Researcher: The target is the molybdopterin synthase sulfur carrier subunit from Agaricomycotina fungi. The site spans several strands, their neighbouring loops and the edge of a helix.

The target sequence is: MKPITVLYFASIRTHLGIEQESFPAPSTLSKVKAEIVSRHPDDKTKSILEGCMWSVGDEMADEDEDGDKEIKGGVVVAVIPPVSGG

The starting nanobody is: QVQLVETGGGLVQPGGSLKLSCAASGSLSRFGIVGWYRQAPGKQRELVATMVHTVPLISEDSVKGRFTISRDNAKNTVYLQMNSLKPEDTAVYYCNAERTKYGLETYWGQGTQVTVSS

The predicted pose of the binder on its target:
């Protein structure tokens, strides 16, 4: 089964020094987030992820509403850290 | 299949501005991720700015506050406004677009040279 691909952007990409990472499928957004923290357990990673937006496939996702929905193999998840205004 | 074509590069003095354009041959609205990378001589290609769906993100601290990414889906075009240019911004700038609906599909432009020199 194809893995889930997580893409990192902005401050999380710079902090981790990696552009993407693969995770076992199937999963959920909550499990993917927890596994990112498990693999990168430093306080800065946790802090950046607390403020992130997420996308799953071609759609923005809400952690509270979408956190337990199934993510199938081959799906792309984007980690979108918060940005300062314009 | 989509083709991306960058324009707007050139020679500019330090402190100057350039606006790069990336024209897509098809509907850009199908690409949830668009971005600009650059590669300076002797360095690895680096992500400069990206727009993930509707969220613009600046990836390099050195360009924060100076560069702005935008997109116009009606014109199938992605832009990079570059202000207060410095010699270290000298690089080939590449446009990128990615579809995420059915796995990751990535498309690149051919690049446009930006040279900042007095």
């Amino acid at each position: 089964m194809k893995p889930i691909t997580v893409l990192y952007f902005a401050s999380i990409r710079t902090h981790l020094g990696i552009e993407q990472e693969s995770f076992p499928a199937p999963s959920t957004l909550s499990k993917v987030k927890a596994e990112i923290v498990s693999r990168h357990p430093d306080d800065k990673t946790k802090s950046i992820l607390e403020g992130c937006m997420w996308s799953v496939g071609d759609e923005m996702a809400d952690e509270d509403e979408d956190g337990d929905k199934e993510i199938k193999g081959g799906v792309v998840v984007a980690v979108i850290p918060p940005v300062s205004g314009g | 299949q989509v083709q991306l074509v960058e324009t707007g590069g050139g020679l500019v003095q330090p402190g100057g501005s350039l606006k790069l354009s990336c024209a897509a041959s098809g509907s850009l609205s199908r690409f949830g991720i668009v971005g600009w990378y650059r590669q300076a001589p002797g360095k690895q290609r680096e992500l400069v700015a990206t727009m993930v769906h509707t969220v613009p993100l600046i990836s390099e601290d050195s360009v924060k506050g100076r560069f702005t990414i935008s997109r116009d889906n009606a014109k199938n075009t992605v832009y990079l406004q570059m202000n207060s240019l410095k010699p270290e911004d000298t690089a080939v700038y590449y446009c990128n677009a990615e579809r995420t609906k059915y796995g990751l599909e990535t498309y690149w432009g051919q690049g446009t040279q930006v040279t900042v020199s007095s």

Modeller: All structures and binding effects here are computed rather than measured, and may be mistaken. Numbering is sequential along each chain, with no antibody scheme. Every swap alters the template, meaning the best binder so far.

Researcher: The first trial puts threonine in place of Gly32 in CDR1 and arginine in place of Gly103 in CDR3. Gly32 has no stable contact, and Gly103 grazes target Gly74 and Val76. Could the pair boost binding?

Modeller: Yes, greatly, in the prediction, and this becomes the template. Both new residues only brush the target, but binder His53 gains target Glu59, and binder Leu104 gains target Val76. Replacing flexible glycines may steady the loops, though neither swap can be credited alone.

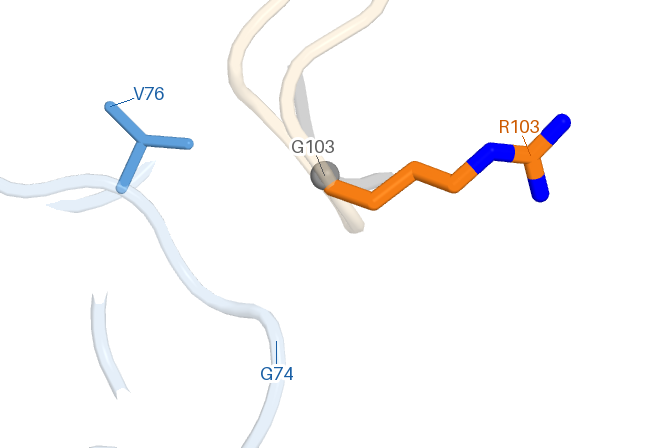
Arginine (orange) in place of Gly103 (gray), with target Gly74 and Val76 (blue). Dashes in these pictures mark polar contacts in a single prediction; only those that persist from model to model count as bonds in the text.

Researcher: CDR3's Thr100 hydrogen-bonds to the backbone of target Gly57 and rests on Val76. In which direction does serine in its place push binding?

Modeller: Sharply downward, as modelled. Serine keeps target Val76 but bonds to Asp58 instead of Gly57. Threonine's methyl group may hold its hydroxyl in a more useful orientation.

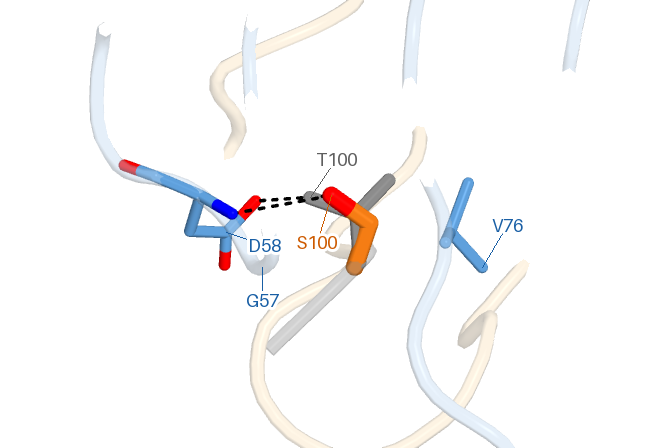
Serine in place of Thr100, with target Gly57, Asp58 and Val76.

Researcher: Quick check on tryptophan in place of CDR2's Val52, which lies against target Phe9 and Ile80: gain, loss, or wash?

Modeller: A large predicted loss, with no reliable placement of the binder. The indole is probably too bulky for this hydrophobic spot.

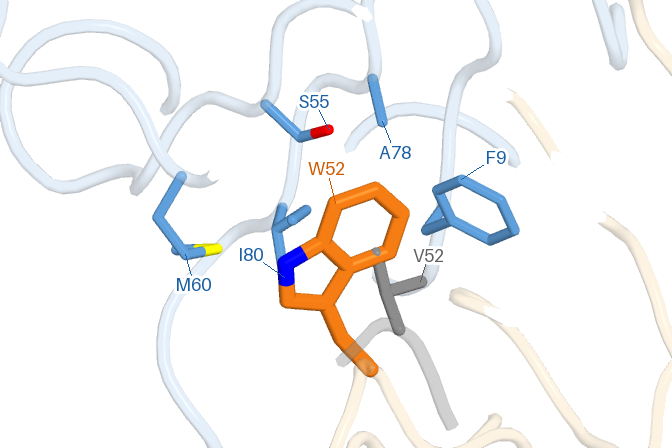
Tryptophan in place of Val52, with target Phe9, Ala78 and Ile80.

Researcher: CDR2's His53 hydrogen-bonds to target Ser55 and touches Asp58, Glu59 and Met60. Could tyrosine in its place strengthen binding?

Modeller: No, predicted binding falls steeply. The pose is uncertain, but the longer side chain may not fit against this target loop.

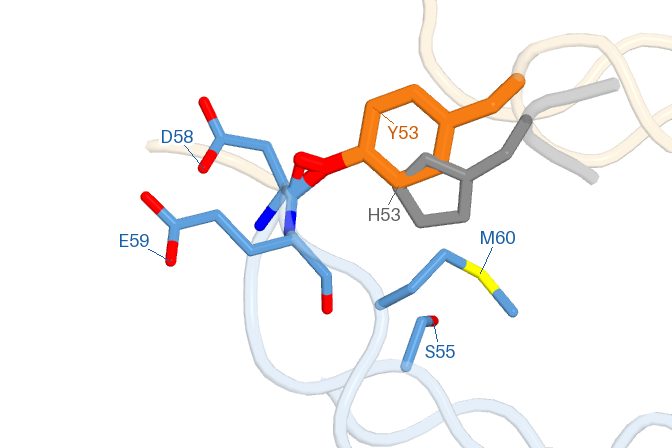
Tyrosine in place of His53, with target Ser55, Asp58, Glu59 and Met60.

Researcher: CDR1's Ile33 leans on target Phe9. Which way does threonine in its place move binding?

Modeller: Far downward in the prediction, and no dependable pose emerges. A smaller, polar side chain probably covers the aromatic ring poorly.

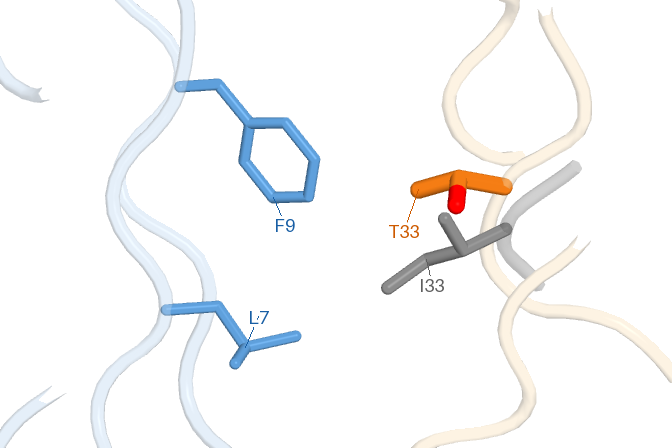
Threonine in place of Ile33, with target Leu7 and Phe9.

Researcher: Take lysine in place of CDR3's Glu98, which just skims target Leu7. Gain, loss, or wash?

Modeller: A predicted gain, and Lys98 joins the template. It settles against target Leu7, whose hydrophobic surface may suit lysine's long hydrocarbon stem better than a carboxylate.

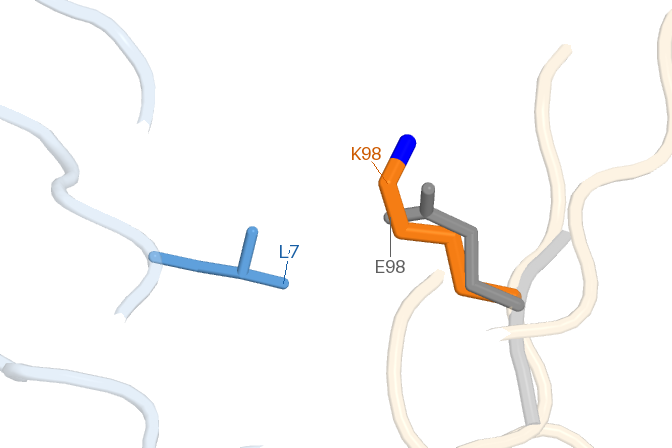
Lysine in place of Glu98, with target Leu7.

Researcher: Binder Arg103 only brushes target Gly74 and Val76. Could aspartate in its place raise affinity?

Modeller: No, predicted binding stays about level, so arginine remains. Aspartate forms a salt bridge with target Lys2, but the cost of shedding water may cancel the benefit.

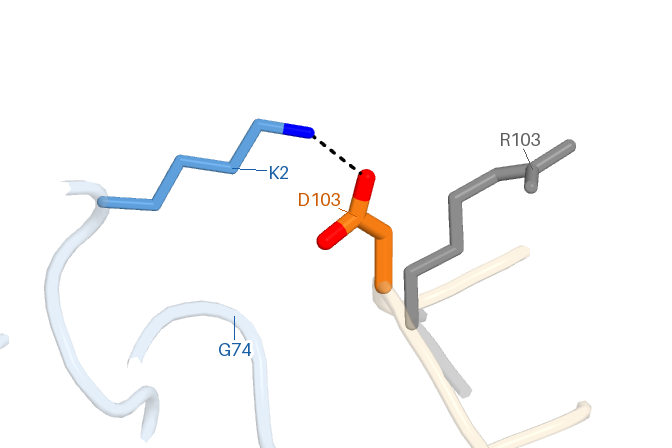
Aspartate in place of Arg103, with target Lys2 and Gly74.

Researcher: Next come valine in place of Thr32, which grazes target Ser55, Gly57 and Asp58, and histidine in place of Thr100, which engages target Gly57 and Val76. Where does binding go?

Modeller: Steeply down, as computed. Without a trustworthy pose, contacts cannot explain the drop, and this trial does not separate the swaps.

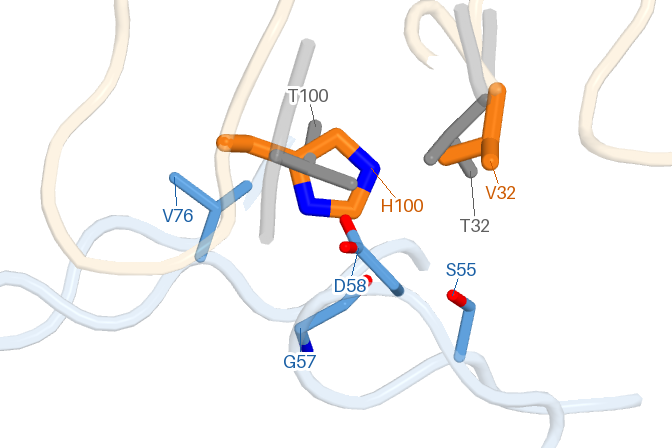
Valine in place of Thr32 and histidine in place of Thr100, with target Ser55, Gly57, Asp58 and Val76.

Researcher: Consider leucine in place of His53, the partner of target Ser55, with phenylalanine in place of Lys98, which meets target Leu7. Gain, loss, or wash?

Modeller: A modelled loss. Leucine still touches target Asp58, Glu59 and Met60 but cannot bond to Ser55, while phenylalanine finds no lasting contact. Either could be responsible, and a new backbone bond from binder Thr100 to target Val76 does not compensate.

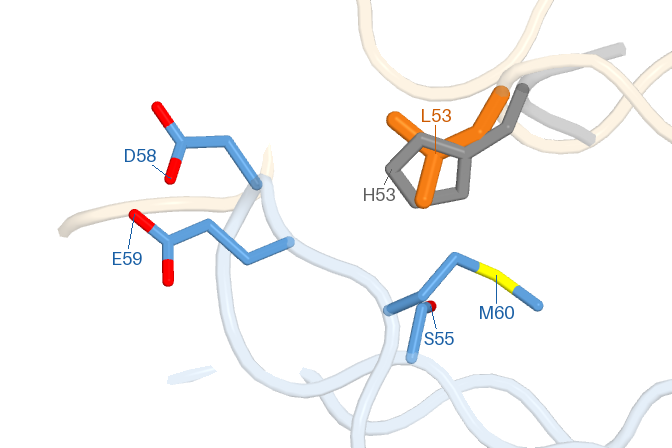
Leucine in place of His53, with target Ser55, Asp58, Glu59 and Met60.

Researcher: CDR2's Thr50 sits against target Phe9, and binder Arg103 skims target Gly74 and Val76. Could aspartate in place of Thr50 and glutamate in place of Arg103 improve binding?

Modeller: No, binding is expected to weaken, although Asp50 forms a salt bridge with target Arg13, and Glu103 with target Lys2. Binder Lys98 loses target Leu7, and Asp50 holds a charge against target Phe9, which may be costly.

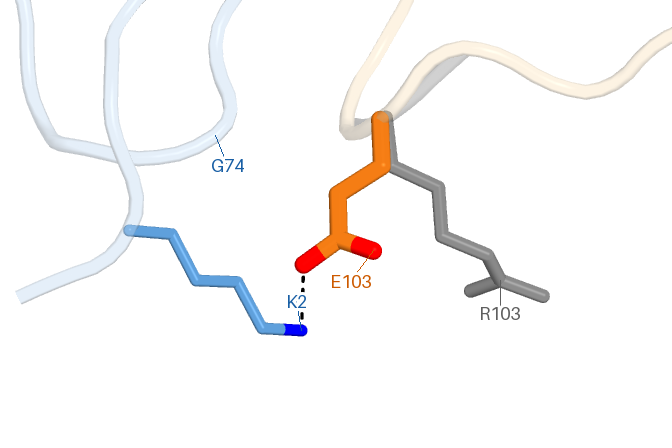
Glutamate in place of Arg103, with target Lys2 and Gly74.

Researcher: Now isoleucine in place of Lys98 and valine in place of Thr100, changing the partners of target Leu7, Gly57 and Val76. In which direction does binding move?

Modeller: Downward, by prediction. Isoleucine makes no stable contact. Valine lies against target Gly57, Asp58 and Val76 but has no hydroxyl to bond with. Either missing interaction could matter.

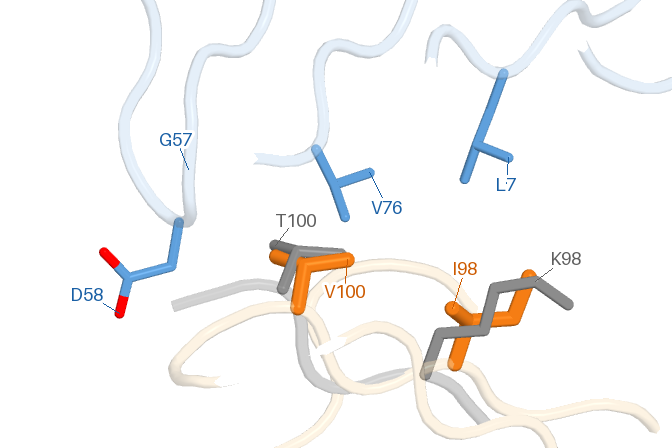
Isoleucine in place of Lys98 and valine in place of Thr100, with target Leu7, Gly57, Asp58 and Val76.

Researcher: What about histidine in place of Thr100 alone, where threonine bonds to target Gly57 and touches Val76: gain, loss, or wash?

Modeller: A large computed loss. Histidine contacts target Gly57, Asp58 and Val76 without the hydrogen bond. Together with the serine and valine trials, this suggests that both threonine's shape and its hydroxyl count.

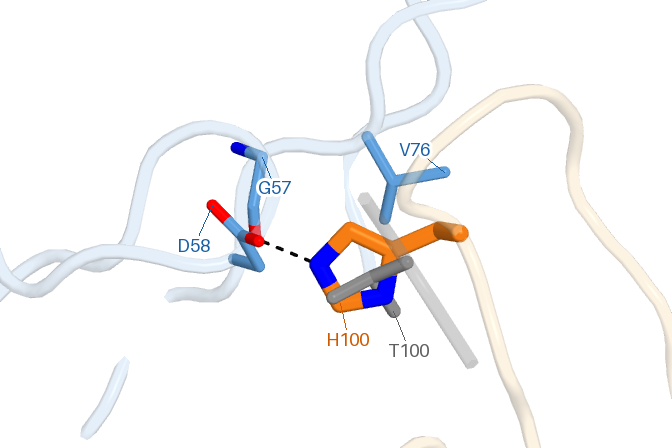
Histidine in place of Thr100, with target Gly57, Asp58 and Val76.

Researcher: CDR2's Leu57 covers target Phe9, Ala10 and Ile80, and CDR3's Leu104 covers target Leu7 and Val76. Could aspartate in place of Leu57 and glycine in place of Leu104 boost binding?

Modeller: No, predicted binding is far weaker, and the pose is unresolved. Stripping hydrophobic cover from both patches is the likely cause, though each swap's share is unknown.

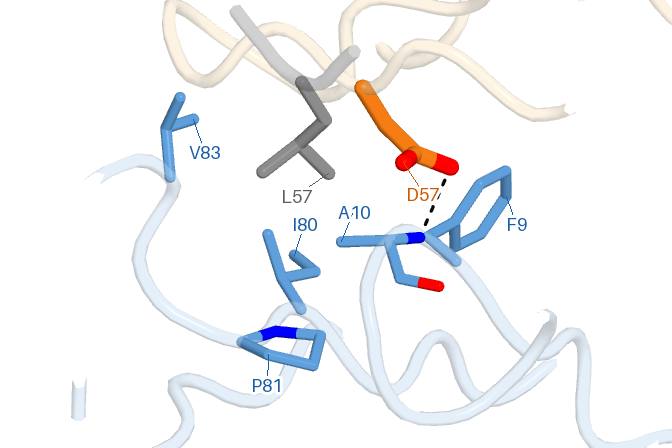
Aspartate in place of Leu57, with target Phe9, Ala10, Ile80, Pro81 and Val83.

Researcher: Another trial has proline in place of the lightly engaged Thr32 and lysine in place of Leu57, on that same target Phe9 patch. Which way does that push binding?

Modeller: Far downward, as modelled. The binder shifts, neither new residue holds a contact, and binder Lys98 leaves target Leu7. Proline may distort CDR1, or lysine's charge may suit the hydrophobic patch poorly.

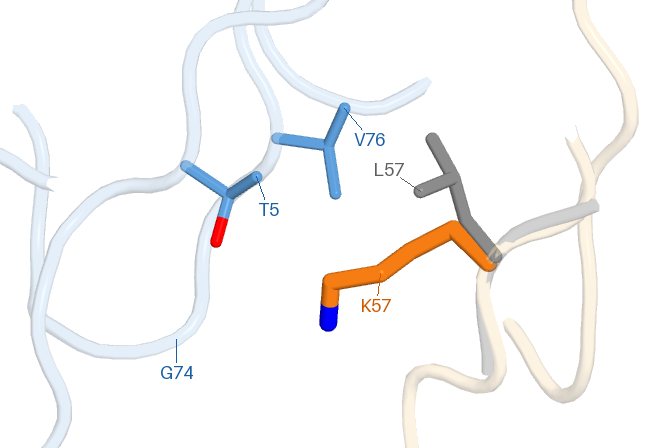
Lysine in place of Leu57, with the old binder overlaid on the new pose and target Thr5, Gly74 and Val76 drawn.

Researcher: Quick check on isoleucine in place of Leu104, which spans target Leu7 and Val76: gain, loss, or wash?

Modeller: A large predicted loss. Isoleucine keeps target Val76, but both it and binder Lys98 miss target Leu7. Branching closer to the backbone probably spoils the fit.

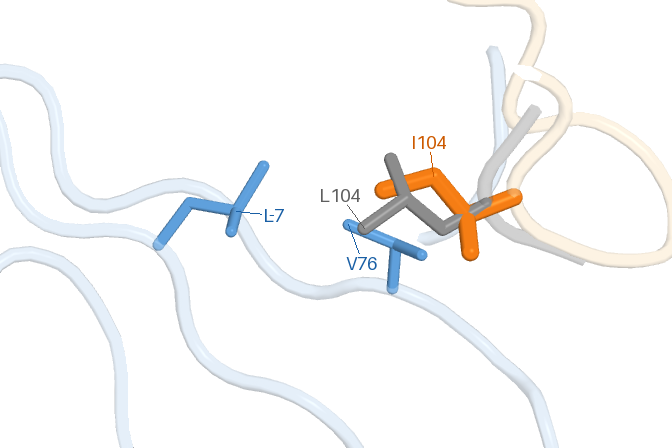
Isoleucine in place of Leu104, with target Leu7 and Val76.

Researcher: In CDR2, His53 bonds to target Ser55, and Ile58 grazes target Ala10. Could isoleucine in place of His53 and valine in place of Ile58 help?

Modeller: No, expected binding is about the same, and the template stands. Isoleucine touches target Glu59 and Met60, valine has no firm contact, and binder Thr100 gains a backbone bond to target Val76. The Ser55 bond may therefore be dispensable.

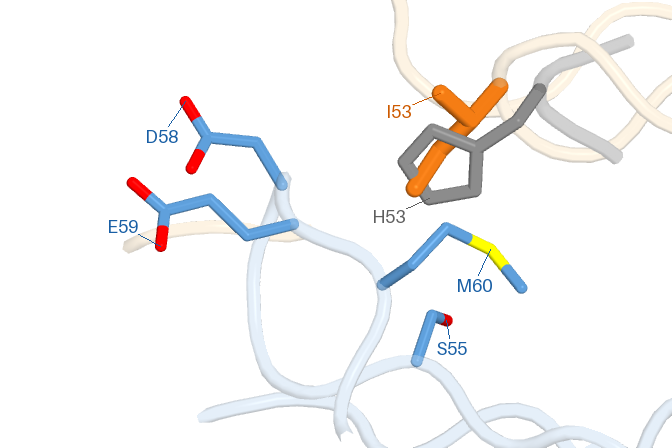
Isoleucine in place of His53, with target Ser55, Asp58, Glu59 and Met60.

Researcher: Also in CDR2, Val52 meets target Phe9 and Ile80, and Ser59 brushes target Ala10 and Thr14. Where do isoleucine in place of Val52 and aspartate in place of Ser59 take binding?

Modeller: Upward in the prediction, and both enter the template. Isoleucine adds target Ala78, aspartate hydrogen-bonds to the backbone of target Ala10, and binder Thr100 gains the backbone bond to target Val76. Snugger filling and a polar anchor may both contribute.

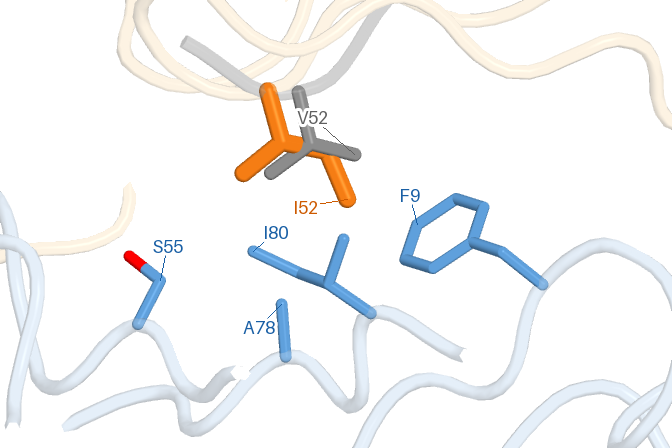
Isoleucine in place of Val52, with target Phe9, Ser55, Ala78 and Ile80.

Researcher: Which design is best overall?

Modeller: That one, carrying Thr32, Ile52, Asp59, Lys98 and Arg103. It is predicted to bind far better than the start, with a confidently modelled interface.

Its sequence is: QVQLVETGGGLVQPGGSLKLSCAASGSLSRFTIVGWYRQAPGKQRELVATMIHTVPLIDEDSVKGRFTISRDNAKNTVYLQMNSLKPEDTAVYYCNAKRTKYRLETYWGQGTQVTVSS

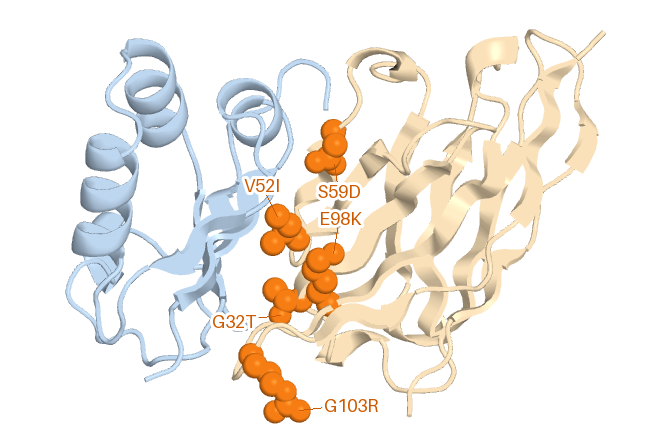
The final complex, with the target pale blue, the binder pale orange and side chains that differ from the start as orange spheres.

Researcher: What does this target want from a binder?

Modeller: The predictions favor closely fitted aliphatic side chains over target Phe9 and Ile80, supplied by binder Ile33, Ile52 and Leu57. They favor binder Leu104 across target Leu7 and Val76, with binder Lys98 alongside. Among the binder's polar residues, threonine is preferred at 100, bonding to the target backbone, and Asp59 may add another anchor. Position 53 appears to accept histidine or isoleucine, and 103 either charge.

They argue against large aromatics at binder positions 52 and 53, polarity at 33, altered branching at 104 and probably charge at 57. Added salt bridges to target Lys2 or Arg13 bring no predicted gain in these trials, so preserving the hydrophobic fit comes first.